Shaping a helical minibinder against an OmpR/PhoB-type domain

A tyrosine stands among hydrophobic side chains on a helix near the C terminus of the target, an OmpR/PhoB-type domain-containing protein from Blautia. Alongside it runs an arginine-rich strand from the other end of the chain. All structures and binding effects here are model predictions, and experiments might show something different.

The target sequence: MKDRRRCFGKMQMEEKQHLLIRKGREVRIGPYEFEVLFYMLEHIGAVVSREEINEALPSRKRDGGRNVDSHIKNLRRRLDMHDVILSVRSVGYRIDEEKFYRKVTGKDF

The starting minibinder, 90 residues long: SREELEEALRRLEELQDELEEVNLENARRFAERLLEVVRRFNIDEKLERMLEAYRRILRSPENEETEEDIVAEFAYHTGMMIVKVERAMQ

The binder meets the target mainly through helix 4. Its Tyr76 lies against target Phe100, Tyr101, Val104 and Thr105, its Met80 and Val83 against target Phe8, and its Glu86 pairs with target Arg4 and Arg6. Helix 1 meets the target's strand and helix 3 its tail. Every mutation is in the binder and is made on the running best, initially this starting design.

The first design combines Glu13Leu, Gln16Arg and Ala72Gly, and is predicted to be strongly deleterious. On helix 1, Glu13 forms a salt bridge with target Arg6, and Gln16 hydrogen-bonds to the backbone of target Cys7. On helix 4, Ala72 rests on target Gly9 and Lys10. The variant cannot be placed reliably. Added positive charge near the arginines and a helix-loosening glycine are both plausible causes.

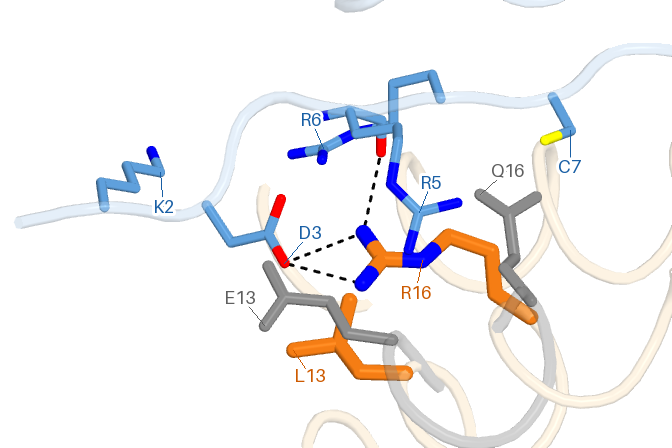
Gln16Arg and Glu13Leu, with old side chains in gray, new ones in orange, and target Lys2, Asp3, Arg5, Arg6 and Cys7 in blue. In every panel, a dashed line is a polar contact in that particular model; the text goes by what most predictions agree on, which may be fewer bonds.

Glu64Arg, in the loop before helix 4, comes out far ahead in the prediction. Neither side chain holds a lasting contact with the target. Elsewhere, binder Lys46 gains a salt bridge to target Glu97 and binder Gln16 a hydrogen bond to the backbone of target Arg5, while binder Glu13 loses its bridge to target Arg6. The effect is presumably indirect. Arg64 is carried forward.

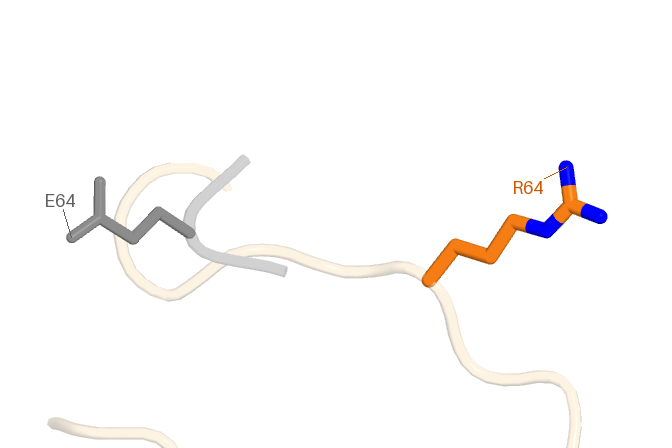
Glu64Arg, with the old binder laid onto the new pose and no target residue close enough to draw.

Asp17Asn, Glu68Gln and Gln90Leu together are predicted to impair binding greatly. Asp17, on helix 1, pairs with target Arg5, and Glu68, on helix 4, with target Lys10. The amides keep neither salt bridge, suggesting that similar shape cannot substitute for charge. At the binder's end, position 90 loses only a faint touch on target Glu42.

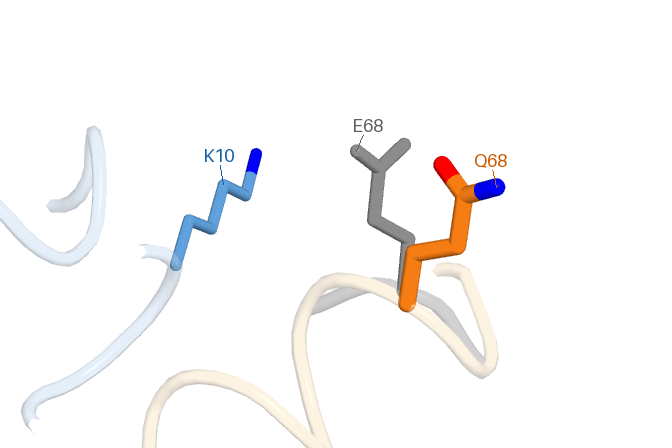
Glu68Gln, shown with target Lys10.

The design with Glu65Trp, Glu68Leu and Ala75Leu is heavily disfavored by the calculation. Loop residue Glu65 pairs with target Lys107, whereas tryptophan finds no stable partner. Leu68 still leans on target Lys10 but cannot complement its charge, and Leu75 extends the alanine's contact with target Gly9 to Cys7. The binder shifts on the target, perhaps through lost charge pairs, added bulk or both.

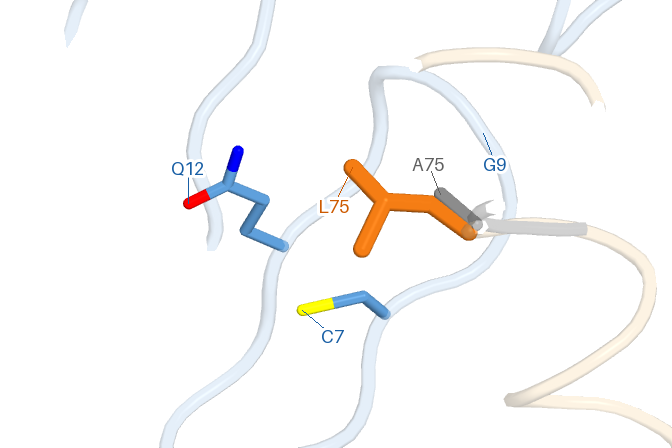
Ala75Leu, shown with target Cys7, Gly9 and Gln12.

Ala75Leu, Gly79Glu and Glu86Tyr, all on helix 4, are computed to be highly unfavorable. Leu75 again reaches target Cys7. Where Gly79 only grazes the strand, glutamate lies against target Arg6, Cys7 and Phe8 and pairs with the arginine, which Tyr86 lets go. Binder Gln16 and Asp17 lose contacts with the same strand, so the larger side chains may be crowding helix 1 away.

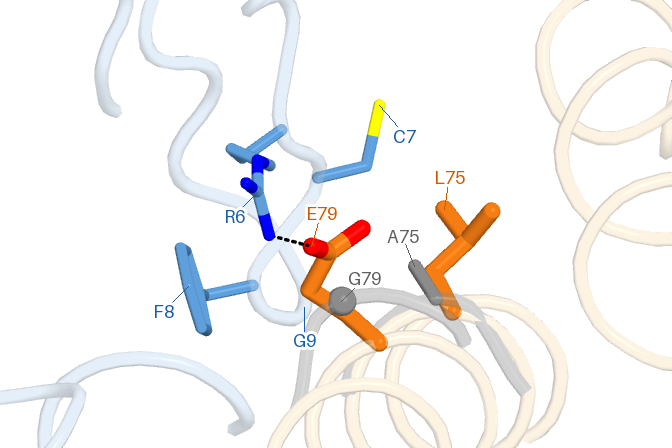
Gly79Glu and Ala75Leu, shown with target Arg6, Cys7, Phe8 and Gly9.

Glu86Gly alone comes out far behind in the prediction. The salt bridge to target Arg6 disappears, and distant contacts go too, including that of binder Met50 with target Phe109. Here the cost belongs to one position, although it may reflect glycine's poor fit to a helix as well as the missing charge.

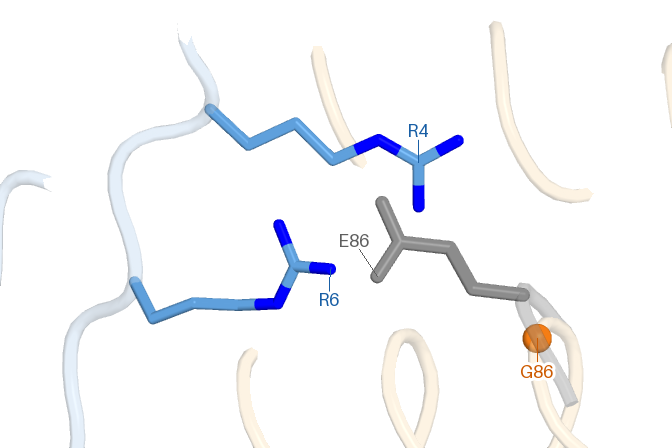
Glu86Gly, shown with target Arg4 and Arg6.

Glu73Val, Ala75Ser and Tyr76Phe, on helix 4, are predicted to improve binding. Val73 gives up the glutamate's hydrogen bond to target Tyr101 and its salt bridge to target Lys107, but binder Asp69 now pairs with that lysine. Ser75 stays against target Gly9 and adds a hydrogen bond to its backbone. Phe76 keeps the tyrosine's contacts with target Phe100, Tyr101, Val104 and Thr105.

A small hydroxyl side chain suits accessible backbone, and a plain ring suits a largely nonpolar patch, but no one mutation can be given the credit. All three join Arg64 in the running best.

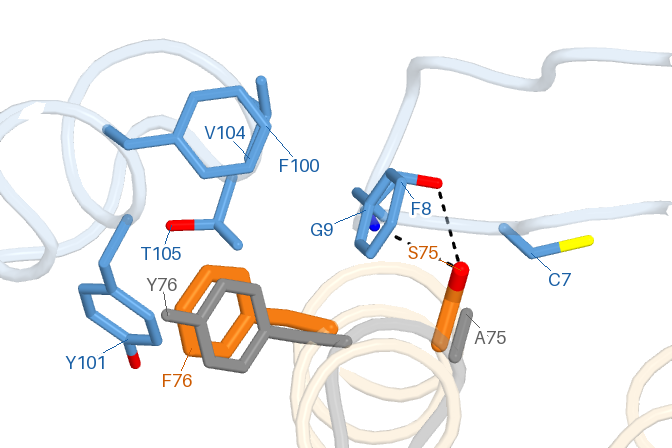
Tyr76Phe and Ala75Ser, shown with target Cys7, Phe8, Gly9, Phe100, Tyr101, Val104 and Thr105.

Lys84Leu, Glu86Met and Arg87Leu, near the end of helix 4, are predicted to be severely deleterious. Lys84 pairs with target Glu97, Glu86 pairs with target Arg6, and Arg87 hydrogen-bonds to target His43. Methionine still touches the arginine, but the leucines make little or no contact. This polar edge of the site seems to offer hydrophobic residues little in return.

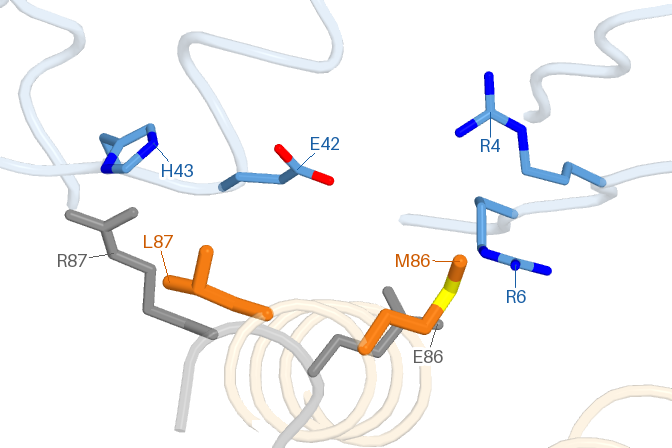
Arg87Leu and Glu86Met, shown with target Arg4, Arg6, Glu42 and His43.

Asp69Glu, Lys84Ile and Arg87Trp are strongly disfavored by the calculation. Glu69 keeps the aspartate's charge yet loses target Lys107, a reminder that salt bridges also depend on geometry. Ile84 cannot pair with target Glu97, and Trp87 lies on target Glu42 and His43 without the arginine's hydrogen bond. Any of these losses could contribute.

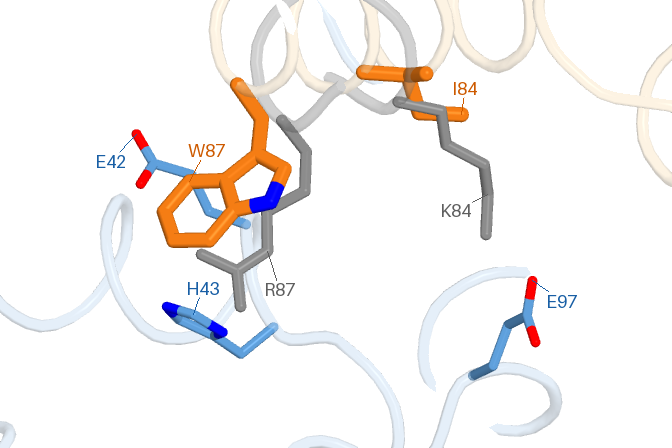
Arg87Trp and Lys84Ile, shown with target Glu42, His43 and Glu97.

Glu65Ala by itself is predicted to impair binding sharply. The loop glutamate's salt bridge to target Lys107 is gone, and alanine puts nothing in its place. Binder Asp69 pairs with the same lysine, but apparently cannot make up for the loss. The same missing charge may have contributed in the design containing Glu65Trp.

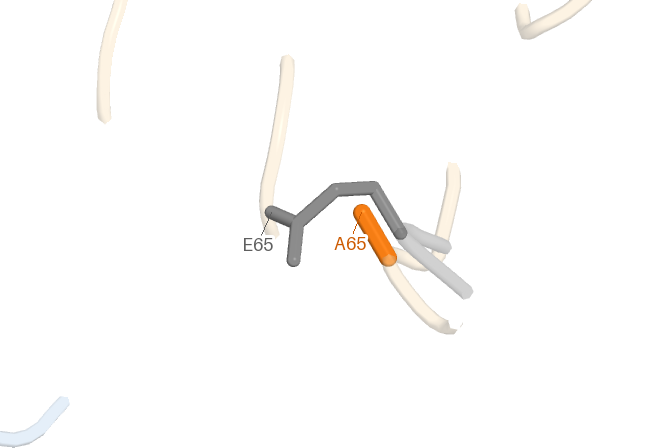
Glu65Ala, with the old binder laid onto the new pose and no target residue near enough to show.

The design carrying Lys46Glu, Glu68Ala and Glu86Asp falls far behind in the prediction. In the running best, Lys46 on helix 3 rests on target Phe109, while Glu68 and Glu86 pair with target Lys10 and Arg6, respectively. No trustworthy arrangement emerges for the variant. Alanine cannot form a salt bridge and aspartate may be too short, but the charge reversal at position 46 could matter as well.

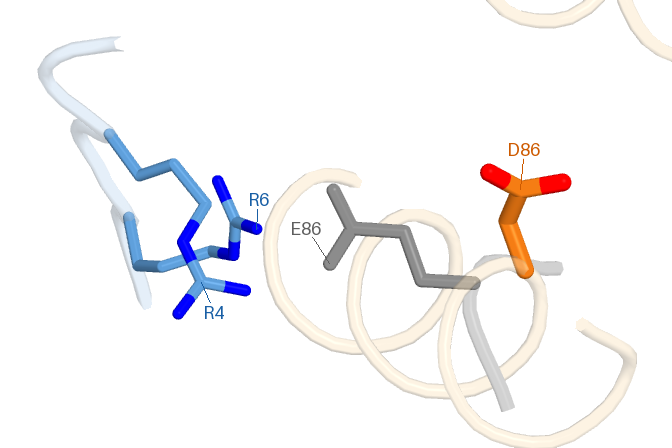
Glu86Asp, with the variant laid onto the earlier design's pose beside target Arg4 and Arg6.

Glu86Lys is computed to be unfavorable. Attraction to target Arg6 gives way to a close approach of positive charges, and binder Ile82 loses its contact with that arginine. Relief of the glutamate's like-charge encounter with target Glu42 apparently does not compensate. The setback is smaller than glycine's on the earlier running best, perhaps because lysine better preserves the helix.

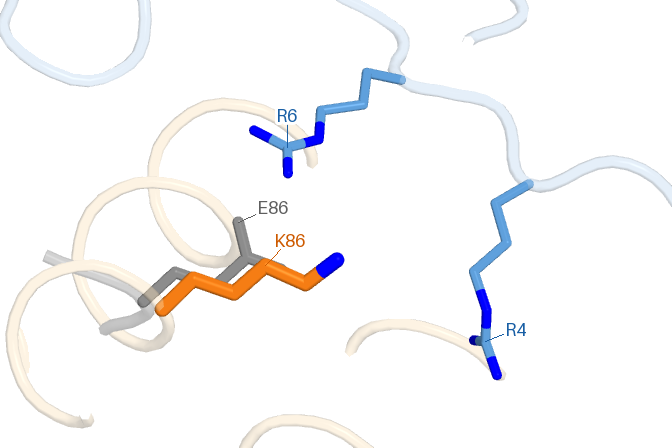
Glu86Lys, shown with target Arg4 and Arg6.

Phe76Asp is predicted to be highly deleterious. The ring lying against target Phe100, Tyr101, Val104 and Thr105 is removed, and the model no longer settles on a dependable complex. The likely reason is that a short, charged side chain covers little of this patch and is costly to strip of water.

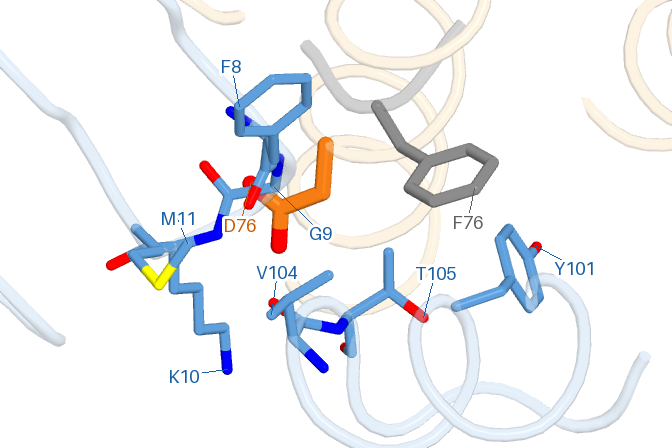
Phe76Asp, with the variant laid onto the earlier design's pose among target Phe8, Gly9, Lys10, Met11, Tyr101, Val104 and Thr105.

Ser75Pro, Val83Ala and Glu86Lys together are computed to be very unfavorable. With no reliable placement of the variant, the explanation rests on the old contacts. Proline removes the hydroxyl that suits target Gly9 and probably distorts helix 4. Alanine shortens the valine that touches target Phe8 and Glu42, and the lysine repeats a charge reversal beside target Arg6 that is already disfavored alone.

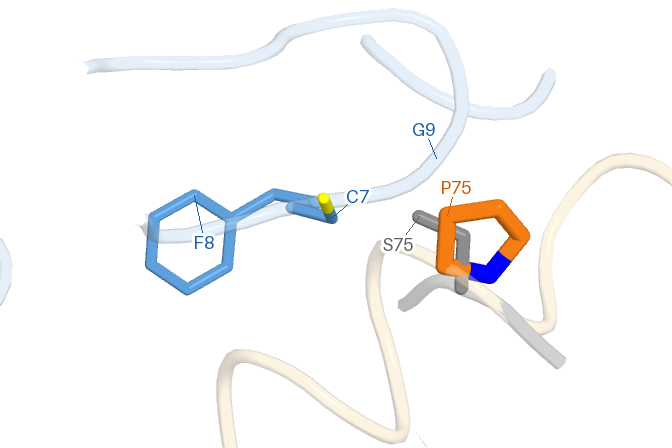
Ser75Pro, with the variant laid onto the earlier design's pose beside target Cys7, Phe8 and Gly9.

Met50Lys, on helix 3, is predicted to impair binding by a wide margin. Methionine lies against both target Tyr101 and Phe109, whereas lysine keeps only the phenylalanine. Binder Lys46 also leaves that ring to pair with target Glu97. These aromatic residues appear to prefer a flexible nonpolar neighbor to a charged one of similar length.

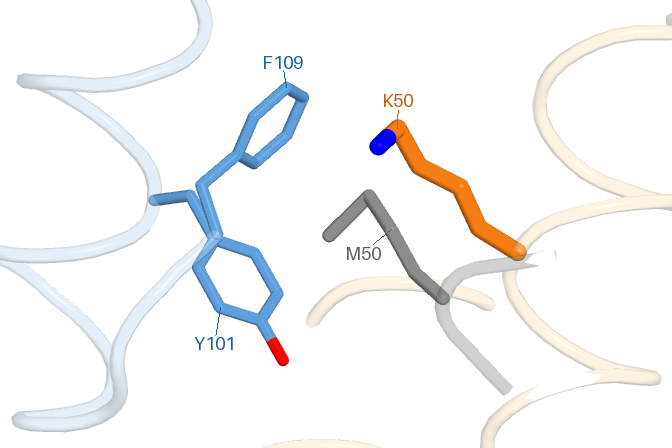
Met50Lys, shown with target Tyr101 and Phe109.

Phe76Glu, Met80Phe and Lys84Met are greatly disfavored by the calculation. An acid replaces the ring on the hydrophobic patch, a rigid ring replaces the methionine against target Phe8 and Ile44, and the lysine that pairs with target Glu97 is removed. The variant's position is too uncertain to read contacts from. Phe76Asp suggests that the acid could suffice, though this design does not isolate it.

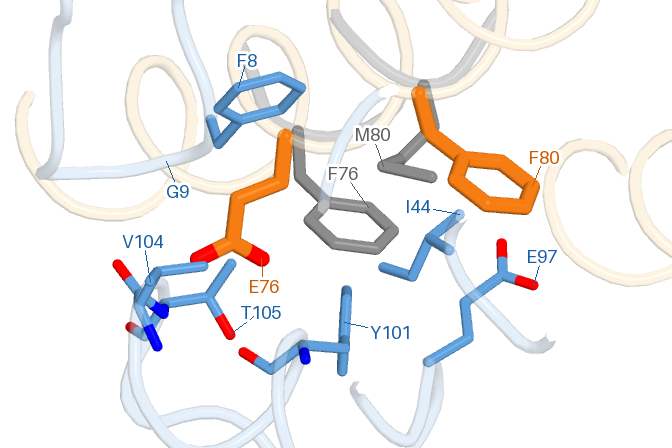
Phe76Glu and Met80Phe, with the variant laid onto the earlier design's pose among target Phe8, Gly9, Ile44, Glu97, Tyr101, Val104 and Thr105.

The best design overall carries Glu64Arg, Glu73Val, Ala75Ser and Tyr76Phe. It comes out far ahead of the start in the prediction, and its interface is modelled with confidence.

Its sequence: SREELEEALRRLEELQDELEEVNLENARRFAERLLEVVRRFNIDEKLERMLEAYRRILRSPENRETEEDIVAVFSFHTGMMIVKVERAMQ

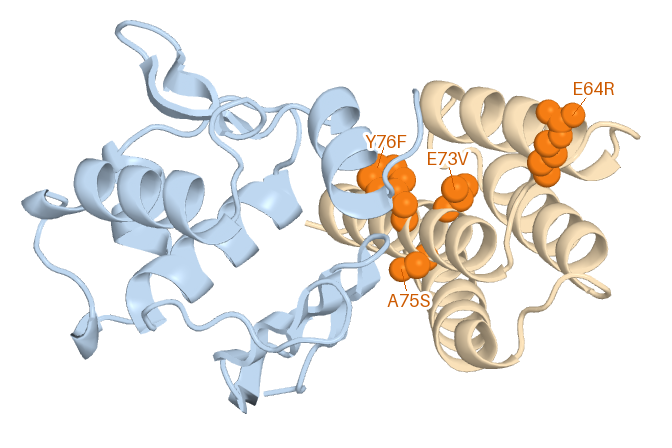
The whole final complex, with the target pale blue, the binder pale orange and the side chains that differ from the start as orange spheres.

Against this target, the predictions favor a nonpolar center. Binder position 76 takes an aromatic ring for the patch around target Tyr101, and position 50 a methionine against target Tyr101 and Phe109. Binder Met80 and Val83 cover target Phe8, though neither is tested alone. Beside target Gly9, the favored design has small side chains, Ala72 and Ser75.

Around that center, the predictions favor complementary charges, most clearly binder Glu65 for target Lys107 and binder Glu86 for target Arg6. Combined mutations give weaker support to binder Glu68, Asp69, Lys84 and Arg87, facing target Lys10, Lys107, Glu97 and His43, respectively. Arginine is preferred to glutamate at binder position 64, despite having no steady partner. The calculations argue against putting charge into the nonpolar center, trading the polar rim for hydrophobic residues, and introducing glycine into helix 4, and more tentatively against proline or added bulk where that helix meets the target's strand.